The target is an antibiotic biosynthesis monooxygenase from Rhodobacterales, possibly a single domain of the full protein. Its site is a mostly helical surface bordered by loops, where small nonpolar side chains lie among polar and charged ones.

Target sequence: MRCVTITYEYEGDDMVWVANCEAFINAVGNDPGAAGFSYQVAVADDGITRVHWGRWNSDAVLRHVQAQEYFKTFDAKLRQMADGPLTTITGEMRDHTDDWHARAPDAAYPDPSLPE

The starting design is an 88-residue minibinder: RKERVYKNLSAEEILEIFRRVFGRYFDASEYRLGYDEENQLLVAYRPETAEIFFLDLTEGSIESNASEENKRKFQKVKDDFLREAESR

Predicted complex (target, then binder):
Amino acid sequence: MRCVTITYEYEGDDMVWVANCEAFINAVGNDPGAAGFSYQVAVADDGITRVHWGRWNSDAVLRHVQAQEYFKTFDAKLRQMADGPLTTITGEMRDHTDDWHARAPDAAYPDPSLPE
Amino acid sequence: RKERVYKNLSAEEILEIFRRVFGRYFDASEYRLGYDEENQLLVAYRPETAEIFFLDLTEGSIESNASEENKRKFQKVKDDFLREAESR
Repeated sequence: MRCVTITYEYEGDDMVWVANCEAFINAVGNDPGAAGFSYQVAVADDGITRVHWGRWNSDAVLRHVQAQEYFKTFDAKLRQMADGPLTTITGEMRDHTDDWHARAPDAAYPDPSLPE
Repeated sequence: RKERVYKNLSAEEILEIFRRVFGRYFDASEYRLGYDEENQLLVAYRPETAEIFFLDLTEGSIESNASEENKRKFQKVKDDFLREAESR
């Protein structure tokens, strides 16, 4: 399983950044061919640094995602909007915990996308 | 950072024009509209479908994950926006 971490600074409009990230993450979630692809975005405590973390279970899954219009749009705009260089670190995922829902399926986890 | 393309318009005026012309072709209530002044980008994002459009005001180019049909509709949004913003 391969992984990537991307960090950069962003001082542009927060809604535009959120829209670009949500569009990508939701498109991945709607794409059956991306089932082996996981992606996260975060805002660091300084409010400026952005951190992306991705992983995929095979090269074929990554190639599928990278071929999609939703990836090309996201990647192009991310690179355009960043306020400085992207630091990209790739690697092999050596270990991870199970997803918390898989370990505690009855636990009530807040999900901001769900109605109350 | 890019220089503002429409120096005689405020960010609020730019977004207002964009919201108005976008609503001629799309149901604007389904989209989040925004303006990144630093990069001179207009964005329209539909959470329900993950559809997103970018209009680069410097280059006059569109980037989108939408269908070809919806890209053609957004081309009309661009044409109307440029016409109205440049008439000020």

Structures and outcomes alike are computed, so every statement about binding rests on prediction rather than measurement.

The binder presents four strands to the site. Its Val43, Tyr45, Ala50 and Ile52 cover the target helix that carries Val16, Ala19 and Ala23, while its Leu41, Phe54 and Glu63 meet the stretch from Thr73 to Met81. Each step alters the current lead, the best design so far, and is judged against it.

The first step pairs R1W with K71Y, and this form is predicted to perform worse than the starting design. Binder Arg1, in a loop, only grazes target Asp83, and tryptophan merely grazes Glu11 instead. In the binder's second helix, tyrosine loses the faint contact of Lys71 with target Glu69. Removing positive charges near acidic residues may be the cost, though the swaps cannot be separated.

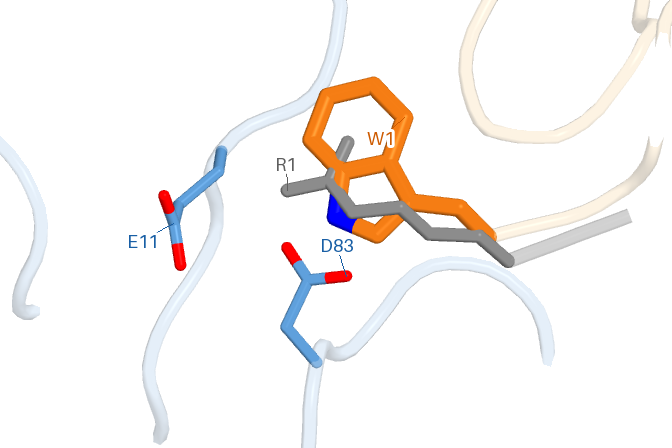
R1W near target Glu11 and Asp83, with the old side chain gray, the new one orange and target residues blue. Throughout, dashed lines are the polar contacts of just the one model drawn; the description keeps to bonds found in a majority of the models.

Next comes D56N, which the model says greatly weakens the interface. Asp56, on the binder's third strand, hydrogen-bonds to target Gln80, whereas asparagine hardly reaches it. Binder residues 63 and 64 also lose their hold on target Thr73. The amide matches aspartate in size but is neutral and a weaker acceptor, which may explain the loss.

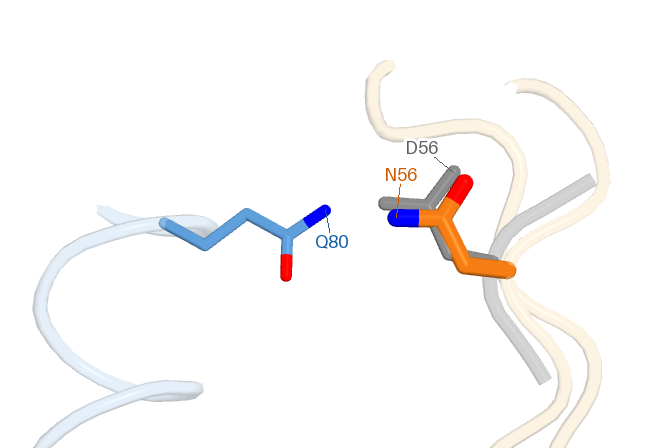
D56N beside target Gln80.

With L41D, affinity probably sinks far below that of the current lead. Leu41, on the binder's second strand, rests against target Gln80 and Met81, and the aspartate variant cannot be placed reliably. Burying a carboxylate against methionine would mean shedding water with little in return.

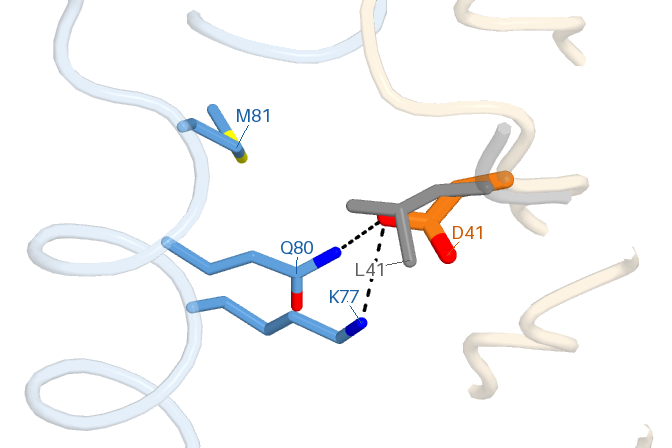
L41D with target Lys77, Gln80 and Met81.

The E63M variant's affinity is estimated to be higher than that of the current lead. On the binder's fourth strand, Glu63 lies against target Thr73 and Lys77 without forming a salt bridge. Methionine keeps those contacts and adds Ala76. A flexible, nonpolar chain seems better suited to these methyl groups and the hydrocarbon stem of lysine. E63M is carried forward.

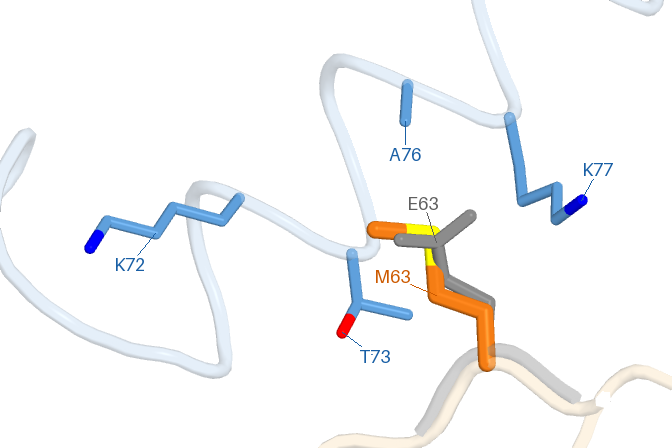
E63M with target Lys72, Thr73, Ala76 and Lys77.

Introduced together, L33F and K71V produce a predicted loss in binding. Position 33, on the binder's first strand, only brushes target Met15 as either leucine or phenylalanine. Valine gives up the slight contact of Lys71 with target Glu69. This echoes the first step, but again the lysine is not changed alone.

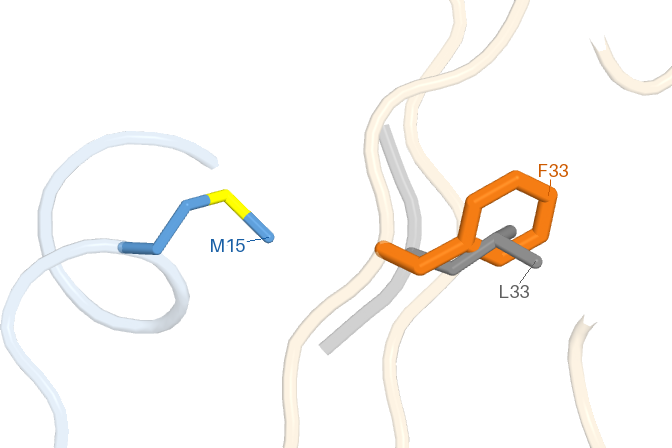
L33F beside target Met15.

Under S64Y, the interface is expected to become much weaker. In the current lead, Ser64 of the fourth strand sits just within reach of target Glu69 and Thr73. The tyrosine variant has no dependable placement, perhaps because a large ring cannot fit where this strand approaches the helix.

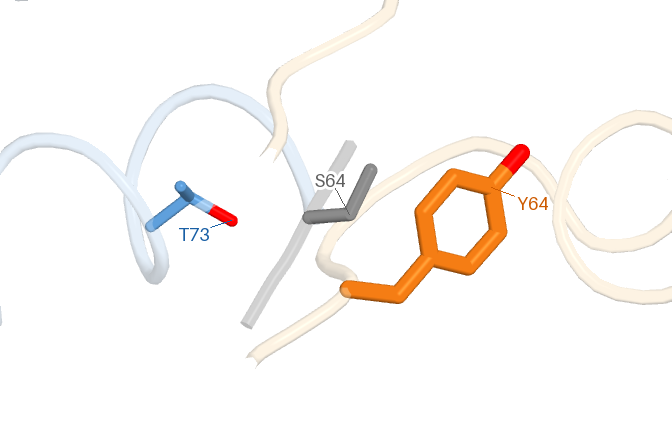
S64Y near target Thr73, with the variant laid onto the earlier design's pose.

The L41F form is predicted to perform far worse than the current lead. Phenylalanine keeps target Gln80 and Met81 and also reaches Val16, but the neighboring contacts suffer. Binder Asp36 and Glu38 lose hydrogen bonds to target Tyr10 and the Gly12 backbone, and binder Asn39 shifts from Met81 to Gln80. The larger ring appears to disturb the surrounding fit.

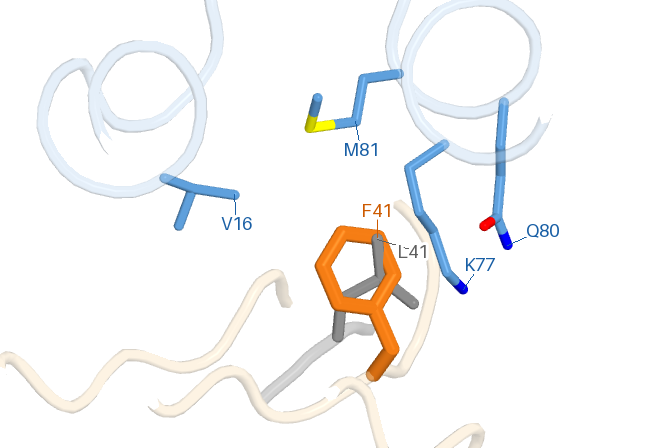
L41F with target Val16, Lys77, Gln80 and Met81.

Combining L41N and Y45K, the model says, severely weakens the interface. Besides removing the leucine, this step replaces second-strand Tyr45, which covers target Ala19, Glu22 and Ala23 and hydrogen-bonds to Asn26. No reliable arrangement emerges. Both swaps trade nonpolar surface for polar groups, and their separate costs are unknown.

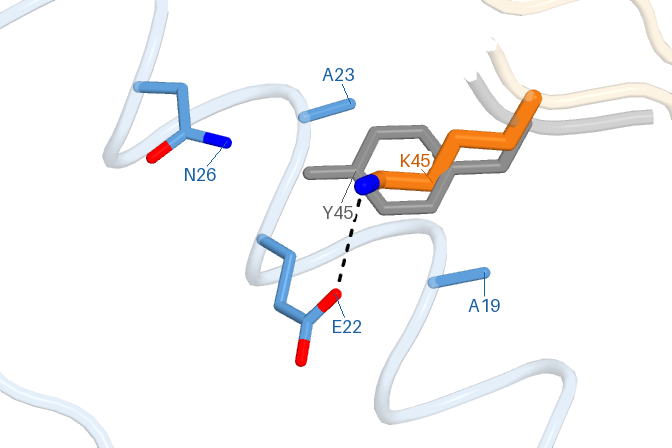
Y45K with target Ala19, Glu22, Ala23 and Asn26.

With L41K, affinity probably falls far below that of the current lead. The leucine's fit against target Gln80 and Met81 again gives way to an uncertain placement. Since either charge fares badly, as does an aromatic ring, the position seems to need a nonpolar side chain of moderate size.

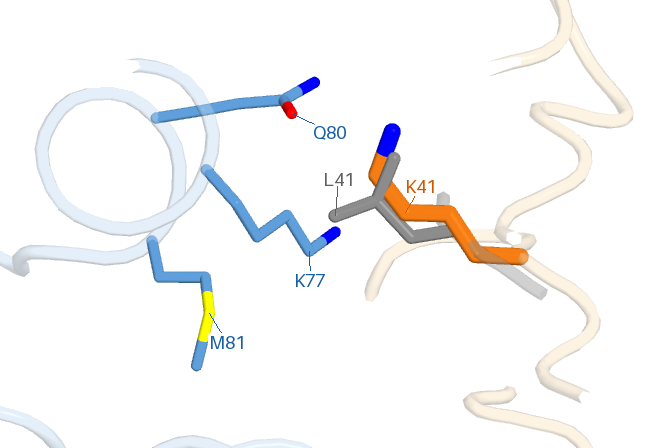
L41K with target Lys77, Gln80 and Met81.

For F54Y, estimated affinity is lower than that of the current lead. Phe54, on the binder's third strand, nestles against target Asn20, Thr73 and Lys77. Tyrosine keeps these contacts and hydrogen-bonds to Asn20, while binder Asp36 loses its bond to target Tyr10. The new bond may not repay the cost of accommodating a hydroxyl.

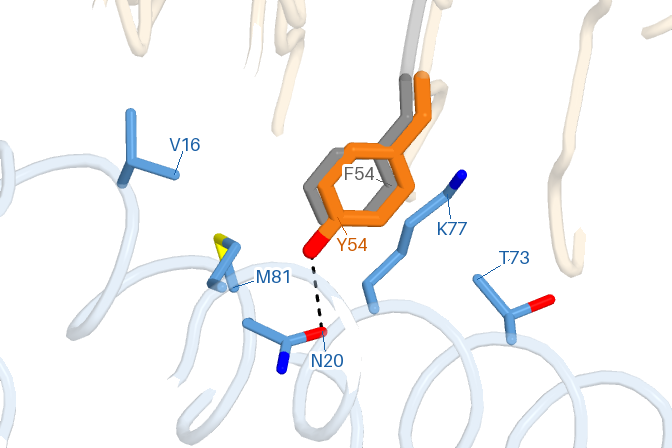
F54Y among target Val16, Asn20, Thr73, Lys77 and Met81.

Introducing I52V with S64N produces a large predicted loss in binding. Third-strand Ile52 spans target Ala19 and Ala23, but the shorter valine reaches only Ala23. Asn64 makes a backbone hydrogen bond to target Thr73. Elsewhere, binder Tyr45 and Lys71 gain polar contacts, while Arg32 loses its salt bridge to target Glu22 and Asp36 and Glu38 lose hydrogen bonds. Either swap could drive this rearrangement.

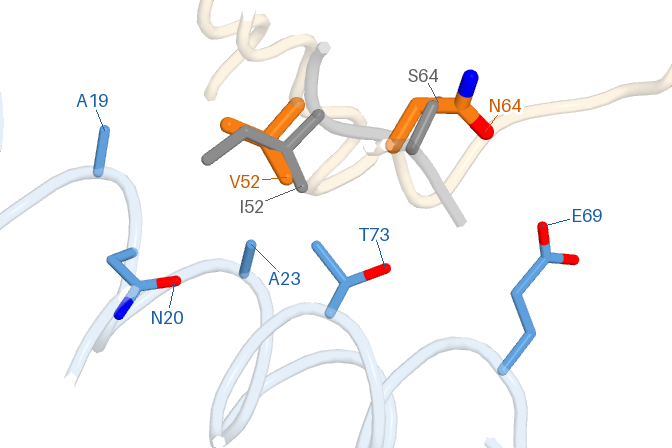
I52V and S64N with target Ala19, Asn20, Ala23, Glu69 and Thr73.

Under D56N, now made alongside Met63, the interface is again expected to become much weaker. The hydrogen bond to target Gln80 fades to a glancing contact, this time with no losses elsewhere. That points to the carboxylate itself as important.

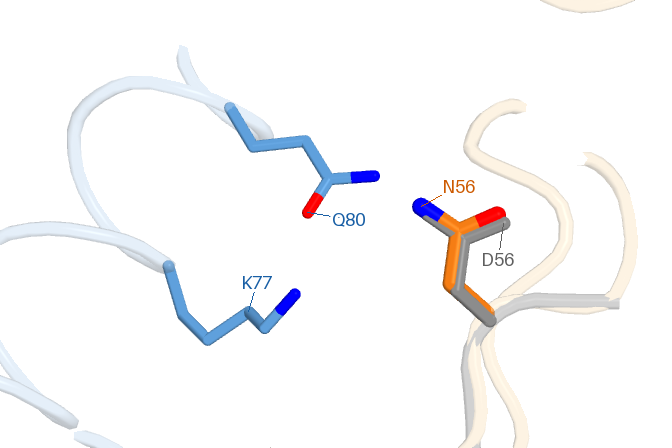
D56N with target Lys77 and Gln80.

The D56E form is predicted to perform worse than the current lead, though less severely than D56N. Glutamate keeps the charge and the bond to target Gln80, and binder Arg1 and Tyr45 even gain interactions with target Asp83 and the Glu22 backbone. The contacts do not explain the decline, although a longer chain may cost more to hold in place.

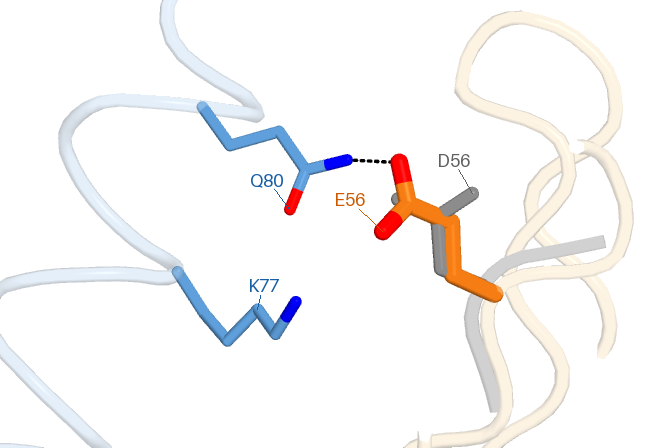
D56E with target Lys77 and Gln80.

The next step joins L33I and T58V, which the model says strengthen the interface. Isoleucine brushes target Met15 just as leucine does, and binder loop position 58 has no lasting target contact before or after. The contacts offer no explanation, and neither swap can be credited alone. Both are carried forward.

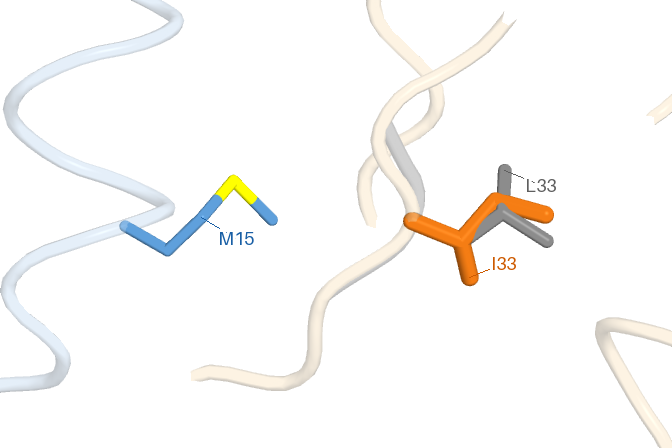
L33I beside target Met15.

When F54Y is made in this new lead, affinity probably drops below that of its parent. Tyrosine again retains the ring contacts and bonds to target Asn20, while binder Arg32 loses contact with target Met15. The same outcome in two backgrounds suggests that the plain ring fits better.

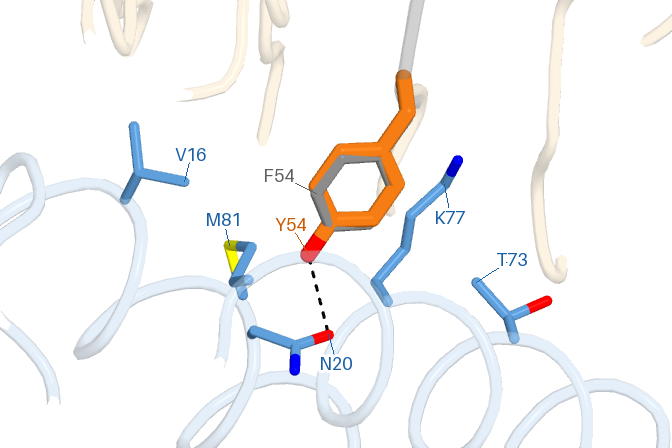
F54Y in the newer lead, among target Val16, Asn20, Thr73, Lys77 and Met81.

The E38R variant's affinity is estimated to be higher than that of the current lead. Glu38, in a binder loop, holds a negative charge close to target Asp83. Arginine forms a salt bridge with that residue and lies along target Glu11 and Gly12. Turning repulsion into attraction plausibly accounts for the gain, and the swap is kept.

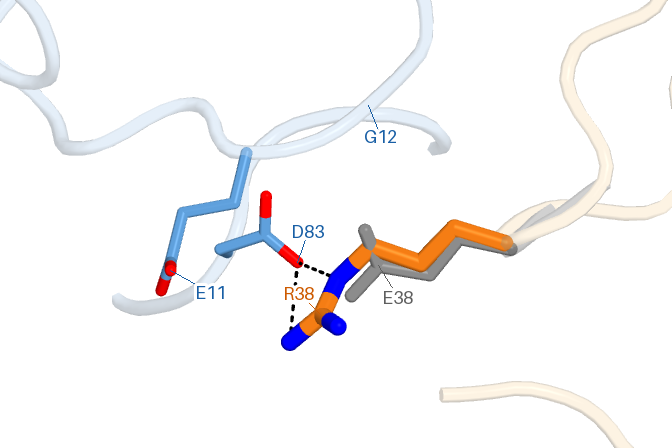
E38R with target Glu11, Gly12 and Asp83.

The best design overall carries L33I, E38R, T58V and E63M. It is predicted to bind far better than the start, through a confidently modelled interface.

Final sequence: RKERVYKNLSAEEILEIFRRVFGRYFDASEYRIGYDERNQLLVAYRPETAEIFFLDLVEGSIMSNASEENKRKFQKVKDDFLREAESR

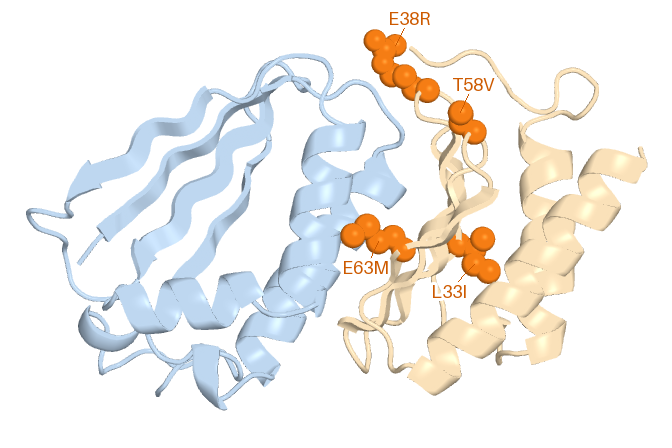
The final complex, with the target pale blue, the binder pale orange and side chains that differ from the start as orange spheres.

For this target, the predictions favor closely fitted nonpolar contacts: binder Leu41 against target Gln80 and Met81, Phe54 against Asn20, Thr73 and Lys77, and Met63 across Thr73, Ala76 and Lys77. Binder Tyr45 and Ile52 cover target Ala19 and Ala23, though neither is tested alone. Around this core, the favored polar groups are a short carboxylate at binder position 56 for target Gln80 and arginine at 38 for Asp83. The final model also pairs binder Arg32 with target Glu22, Asp36 with Tyr10, and Lys71 with Glu69. The predictions argue against charge or extra bulk at binder position 41, a hydroxyl on the ring at 54, an amide or longer acid at 56, a large ring at 64, and an acid facing target Asp83.